The target was the cobalamin biosynthesis protein CbiX from Comamonas: MPSPSSATGLILLSHGSKDPVWRRNAEHLLAQVQQAQPAAAVACAYLDWCEPPLGPAVAQLLQSHPQLTHITIWPLLFGVGKHASEDIPALVEELAPRYPQLQLRIAPAMGEDARVIQLLADMAGGYLQGKLQG

The starting nanobody, numbered sequentially rather than by an antibody scheme: QVQLQESGGGLVQAGGSLRLSCAASGNIFGAALVGWYRQAPGKERELVAGIRKSGTLKYADSVKGRFTISRDNAKNTVYLQMNSLKPEDTAVYYCAVMRRYTGGMLEIQFYWGQGTQVTVSS

Co-folded model of the target and the binder:
């Protein structure tokens, strides 16, 4: 029984840091996605310093979910600088030839999503009021 | 849809030359990359030479100075001139077109030819 969601995997792509504690937010998001959708093909990957980089993350996801036909890469970036907007497509261009059966897609970065911006604006409104306490 | 047809492969002595051609059935000049990849047995497919939409040329370090990529827009054809061939250049060579599609997400789609064998004997 085919399902578009069961044929699509998701990579949560973060910047990474020499300090491994930086990946805790990405890991928390991963856990919440898995809790909400236990069969979901989802994994973390990092642009630098943290394991795994994008290539190994894609390989591992395909190993555990060989039925995937699509993987969406979601940059967990607030800002989209020229280097980041060029580097992620370049990494995917280098990776895609290894998996000719797979369609790789790059979602807009987190900070480009209107729903994310609205959430942050609501939070900012609360801080500006100074008394928004639970 | 893009269909790609390679030609020009074969057996050649080390030090020799070959010219590969790739004829395309669809418009390829809006593509983000048009070029050549190769795959030796047991190895991953690697970029050999490419022409970006900007006109910028890219070469693998192992072929710089020996290989030249070019295109003929009127014939919708891409060429790879391979000079000073070495046994290490032995591989199946694939013509490739990479397109970028935007519709909410950036989709990176490769179209491949069937491949042409290049064998360089010592």

Every structure and binding outcome here was computed, and nothing was measured.

The first step made two CDR3 changes, Leu106Val and Ile108Leu. Leu106 had touched target Pro89 and Ile106, and Ile108 target Pro89, Val92 and Glu93. Under this pair, predicted affinity went down, so the starting design stayed. Both positions kept their backbone hydrogen bonds but lost Pro89, and binder Arg100 lost its salt bridge to target Glu93. Poorer coverage of that helix may explain the drop.

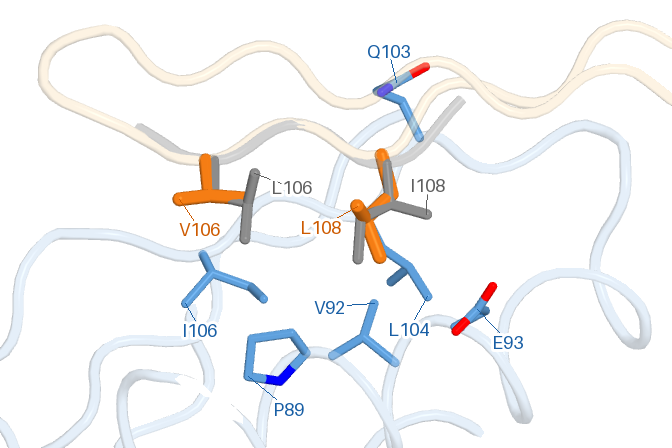
Leu106Val and Ile108Leu near target Pro89, Val92 and Ile106, with old side chains gray, new ones orange and target residues blue. Dashes in these pictures mark polar contacts in a single prediction; the text counts only contacts that most of the models share.

Next came Glu107Ile in CDR3, where the glutamate had rested against target Arg105. The variant was predicted to bind more avidly and became the running best. Isoleucine touched target Gln103 as well as Arg105, and binder Arg45 reached target Pro100. Beta-branched residues favor an extended backbone, which plausibly suited a segment lying along a target strand.

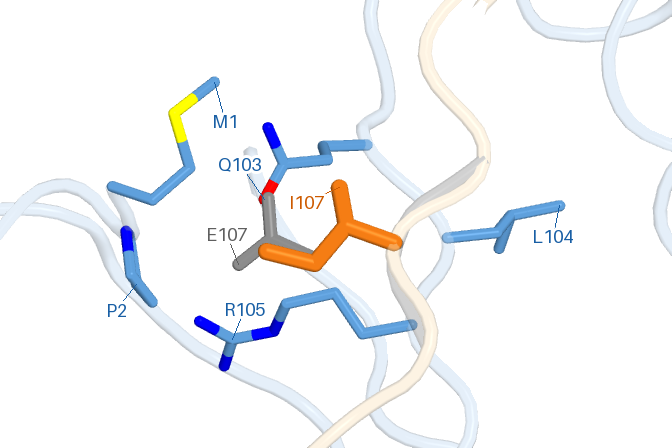
Glu107Ile beside target Gln103, Leu104 and Arg105.

Step three combined Leu33Phe in CDR1, Arg52Phe in CDR2 and Met105Phe in CDR3. Leu33 had lacked a steady contact, Arg52 had grazed target Glu93, and Met105 had touched target Thr72, Arg105, Ile106 and Ala107. When these were introduced, modelled binding improved, and all three were kept. Phe33 met target Pro97, Phe52 covered Glu94 and Pro97, and Phe105 settled on target Ala107 and Pro108. In the framework, Tyr37 gained a hydrogen bond to the Pro97 backbone, while Glu44 lost its salt bridge to target Arg98. Aromatic rings pack well against proline, a possible reason, though this step isolated none of them.

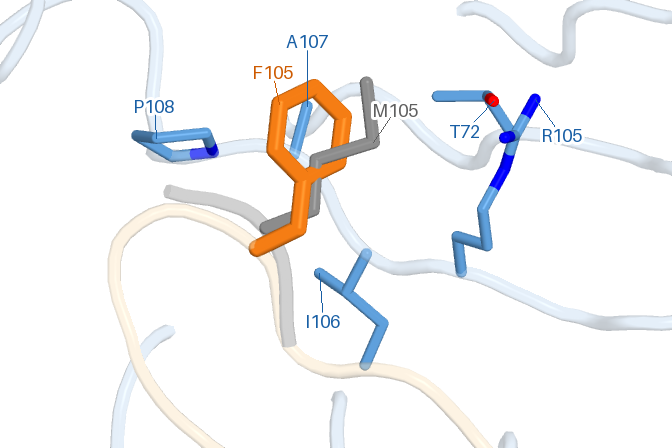
Met105Phe among target Thr72, Arg105, Ala107 and Pro108.

Phe52Leu and Phe105Tyr then replaced the rings lying on target Glu94 and Pro97, and on Ala107 and Pro108. Applied to the running best, they disfavored predicted binding and were dropped. Leu52 kept only Glu94, while Tyr105 touched target Arg105 and Ala107. Each had let go of a proline, and either loss could have contributed.

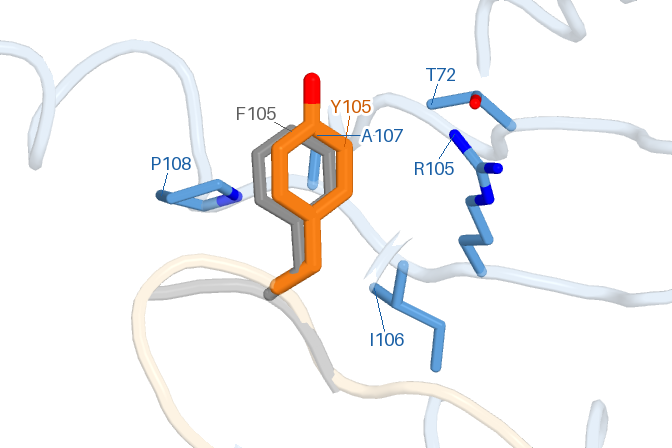
Phe105Tyr near target Arg105, Ala107 and Pro108.

Ile107Thr altered the side chain touching target Gln103 and Arg105. For the binder carrying it, computed association was on par with the running best, and isoleucine stayed. Threonine only brushed target Leu104 and Arg105, and binder Gln109 lost its hydrogen bond to Gln103. Since threonine is also beta-branched, shape may have mattered more here than hydrophobic contact.

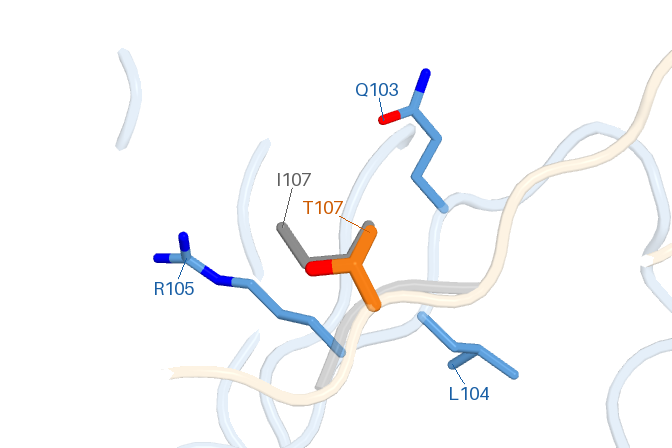
Ile107Thr alongside target Gln103, Leu104 and Arg105.

Step six paired Gly104Arg with Ile108Val in CDR3. Gly104 had skimmed target Ile106 and Pro108, while Ile108 by now lay against target Leu104, sharing a backbone hydrogen bond. In the modelled complex, the pair was affinity-neutral and was not kept. Arg104 leaned on Pro108, and Val108 preserved both interactions with Leu104, so the smaller side chain apparently sufficed for strand pairing.

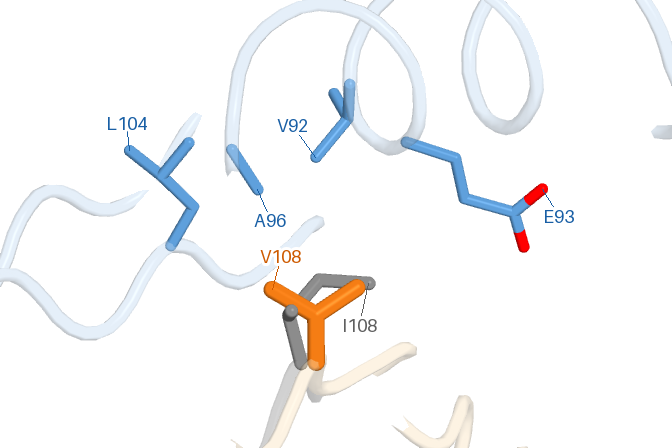
Ile108Val among target Val92, Glu93, Ala96 and Leu104.

Phe105Met restored the original residue in place of the ring on target Ala107 and Pro108. Under this change, predicted affinity held steady, and Phe105 remained. Methionine again touched target Thr72, Arg105, Ile106 and Ala107, seemingly an equivalent arrangement. This suggested that the gain in step three had come mainly from binder position 33, 52 or both.

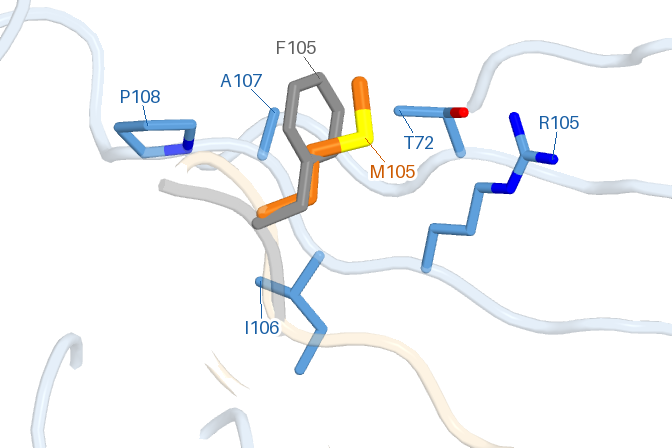
Phe105Met near target Thr72, Arg105, Ile106 and Ala107.

Phe52Tyr and Ile107Met followed, at positions touching target Glu94 and Pro97, and Gln103 and Arg105, respectively. This variant was expected to bind less avidly than the running best and was set aside. Tyr52 kept both contacts and added a hydrogen bond to the Glu94 backbone, while Met107 and binder Gln109 both lost Gln103. The cost might have come from desolvating the hydroxyl or from losing the branched side chain at 107.

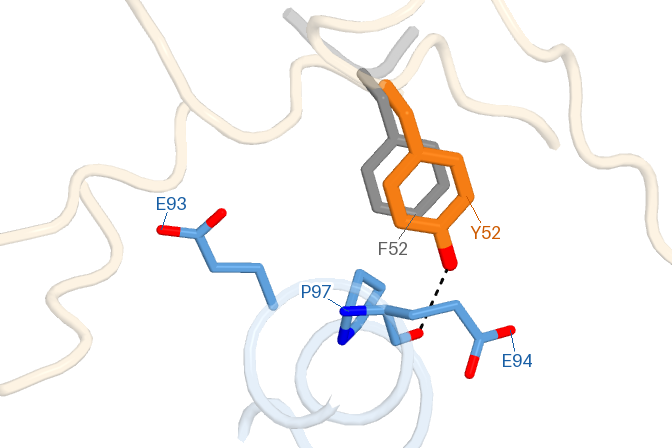
Phe52Tyr beside target Glu93, Glu94 and Pro97.

Step nine brought Phe33Leu, Ile107Glu and Ile108Met. Phe33 had touched target Pro97, Ile107 target Gln103 and Arg105, and Ile108 target Leu104. When the three were introduced, computed binding was essentially unchanged, and none was kept. Leu33 still reached Pro97, Glu107 kept only Arg105, and Met108 spread over target Val92, Glu93 and Ala96. That added helix contact may have offset the return to glutamate.

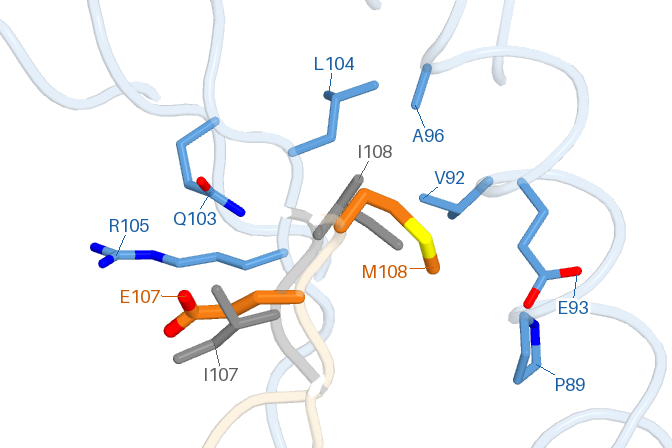
Ile108Met and Ile107Glu near target Val92, Glu93, Ala96 and Arg105.

Phe52Arg, made alone, replaced the ring covering target Glu94 and Pro97. Applied to the running best, it disfavored modelled binding and was discarded. Arginine found no lasting contact despite the nearby glutamates. The likely reason was lost packing, which a flexible, well-solvated charge did not make up for.

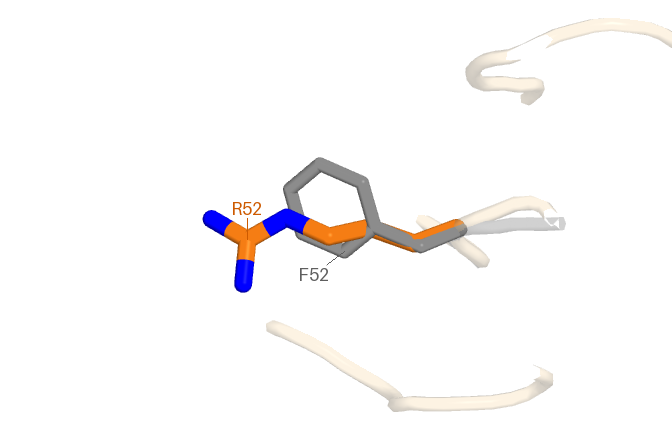
Phe52Arg with the old binder laid onto the new pose, and no target residue close enough to draw.

Phe105Trp enlarged the ring resting on target Ala107 and Pro108. With tryptophan there, predicted association matched the running best, which stayed. Trp105 kept both contacts and added target Pro2, Thr72 and Arg105. The contacts alone did not explain why the wider footprint brought no gain.

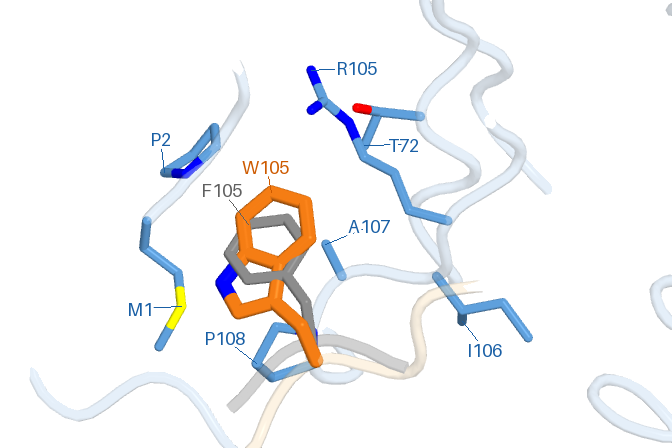
Phe105Trp among target Pro2, Thr72, Arg105, Ala107 and Pro108.

Step twelve combined Leu106Ile and Ile108Leu. Leu106 had touched target Pro89 and Ile106, and Ile108 target Leu104. In the computed complex, the pair enhanced affinity and joined the running best. Binder Ile106 kept leucine's contacts and backbone hydrogen bond, while Leu108 reached target Val92 and Glu93 with its backbone still bonded to Leu104. The pair probably fitted better between helix and strand. Leu108 had also appeared in step one, where Val106 fell short of Pro89, although the surrounding sequence differed too.

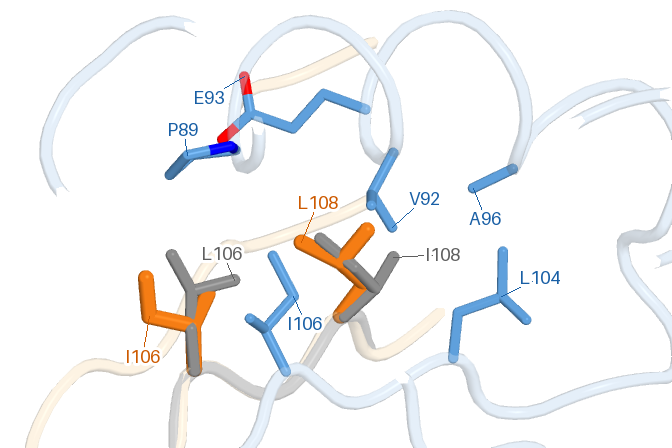
Leu106Ile and Ile108Leu near target Pro89, Val92, Glu93, Leu104 and Ile106.

Lys58Ile changed a CDR2 residue with no steady target contact. The variant was predicted to bind about as well as the running best and was not adopted. Isoleucine found no partner either, presumably because the position lay outside the interface.

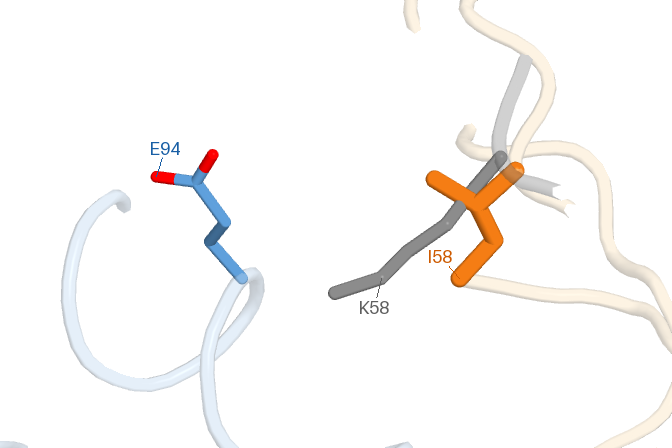
Lys58Ile shown with target Glu94.

Next were Phe33Ser, Phe52Leu and Leu108Tyr. Both rings had touched target Pro97, Phe52 also Glu94, and Leu108 target Val92 and Glu93. Introducing them left modelled binding about the same, so the running best stood. Ser33 only grazed Pro97 and Leu52 lost it, but framework Tyr37 and Leu47 moved against it. Tyr108 added target Leu104 and Ile106 to its packing and hydrogen-bonded to Glu93. These gains may have compensated for the missing rings.

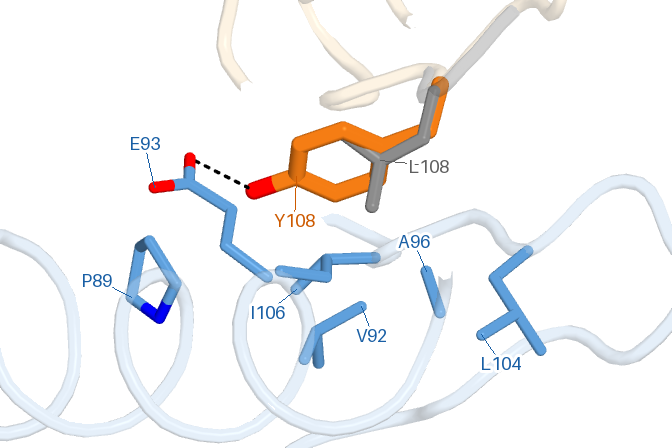
Leu108Tyr among target Val92, Glu93, Leu104 and Ile106.

Step fifteen grouped Gly104Thr, Ile106Phe and Leu108Tyr. Gly104 had lightly touched target Ile106 and Pro108, binder Ile106 had lain on target Pro89 and Ile106, and Leu108 on target Val92 and Glu93. Applied together, the changes were predicted to be binding-neutral and were not retained. Thr104 met Pro108, Phe106 kept isoleucine's contacts, and Tyr108 again bridged helix and strand. The site seemed to accept aromatic bulk, with backbone pairing intact, without rewarding it.

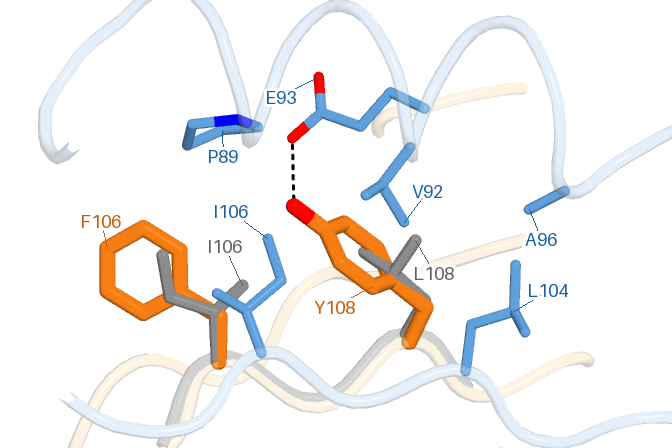
Ile106Phe and Leu108Tyr near target Pro89, Glu93, Leu104 and Ile106.

Lys53Arg in CDR2 came with Met98Ile in CDR3. Lys53 had no stable partner, and Met98 had touched target Glu93 and Ala96. For the binder carrying both, expected association was level with the running best, and neither was kept. Arg53 formed a salt bridge with Glu93, while Ile98 shifted to target Ala96 and Pro97. Exposed salt bridges often add little, or the two changes may have cancelled.

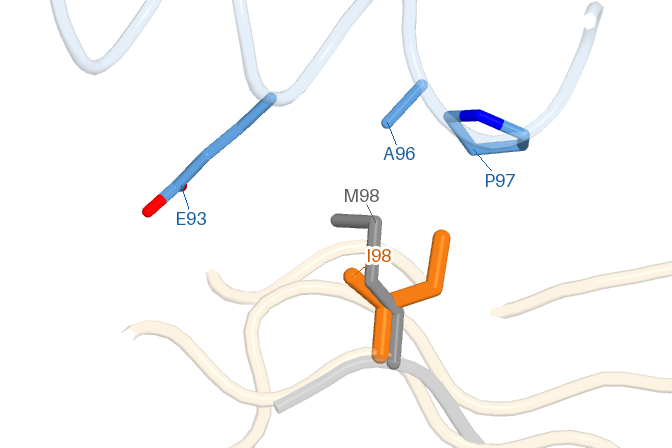
Met98Ile beside target Glu93, Ala96 and Pro97.

Arg100Ser and Phe110Tyr both fell in CDR3. Arg100 had rested on target Pro89 and formed a salt bridge with Glu93, while Phe110 had touched target Ala96 and Pro100. Under this pair, computed affinity went down, and both were dropped. Ser100 offered only a hydrogen bond to Glu93. Tyr110 kept target Pro100 but traded its packing against Ala96 for a hydrogen bond to that backbone. Either exchange could have been responsible.

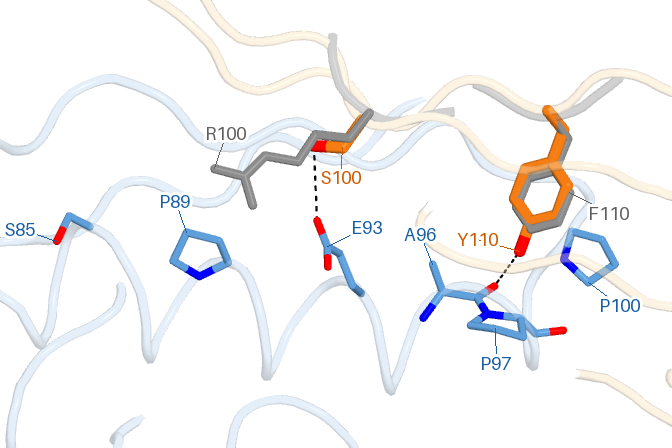
Arg100Ser and Phe110Tyr near target Pro89, Glu93, Ala96 and Pro100.

Step eighteen joined Ala32Tyr in CDR1 with Met98Asn. Ala32 had touched target Glu93, and Met98 target Glu93 and Ala96. In the modelled complex, the pair sharply reduced affinity and was rejected. Tyr32 still touched Glu93, but Asn98 scarcely reached Ala96. A short polar amide may have left a gap in the packing, or tyrosine may have crowded the helix; the two were not separated.

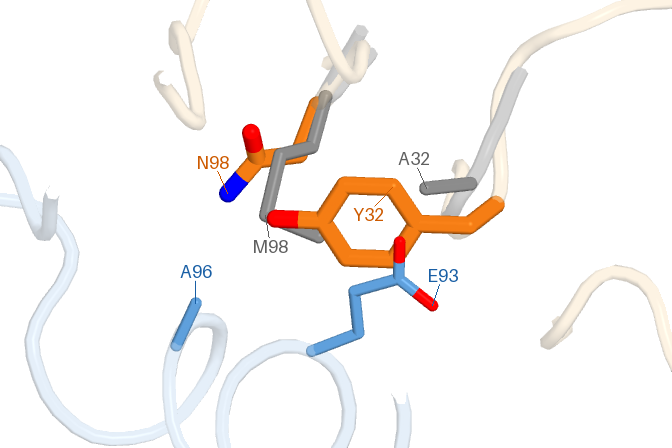
Ala32Tyr and Met98Asn beside target Glu93 and Ala96.

The overall best came from step twelve and was predicted to bind far better than the start, with a confidently modelled interface. It carried Leu33Phe, Arg52Phe, Met105Phe, Leu106Ile, Glu107Ile and Ile108Leu: QVQLQESGGGLVQAGGSLRLSCAASGNIFGAAFVGWYRQAPGKERELVAGIFKSGTLKYADSVKGRFTISRDNAKNTVYLQMNSLKPEDTAVYYCAVMRRYTGGFIILQFYWGQGTQVTVSS

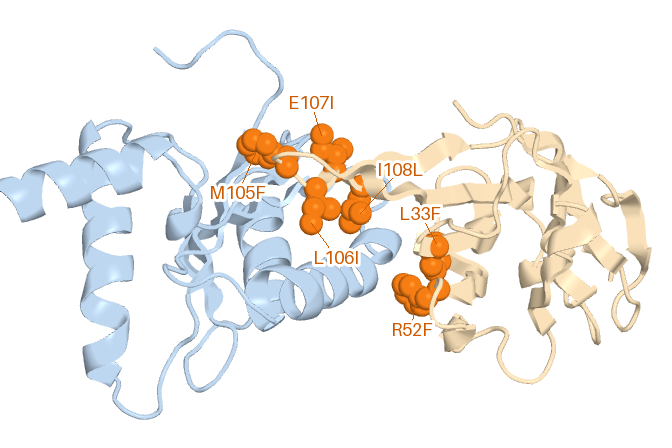
The whole final complex, with the target pale blue, the binder pale orange and side chains that differ from the start as orange spheres.

Against this target, the predictions favored a CDR3 backbone paired with target Leu104 and Ile106, with hydrophobic side chains at binder 106 and 108 reaching the helix at target Pro89, Val92 and Glu93. Isoleucine at 106 with leucine at 108 did well, and aromatic replacements did no better. Between them, binder 107 suited a beta-branched residue. The predictions also favored nonpolar cover over target Pro97, with phenylalanine at binder 52 the best-supported choice. Binder Ala32, Met98, Arg100 and Phe110 completed the contact with the helix and looked worth preserving, although they were only changed in pairs and isoleucine was tolerated at 98.

Binder 105 accepted methionine, phenylalanine or tryptophan, and positions 33, 58 and 104 appeared permissive. The predictions argued most strongly against Tyr32 with Asn98 in the binder. They also disfavored Ser100 with Tyr110, Val106 with Leu108, Tyr52 with Met107, and replacing the ring at 52 without compensating contacts elsewhere.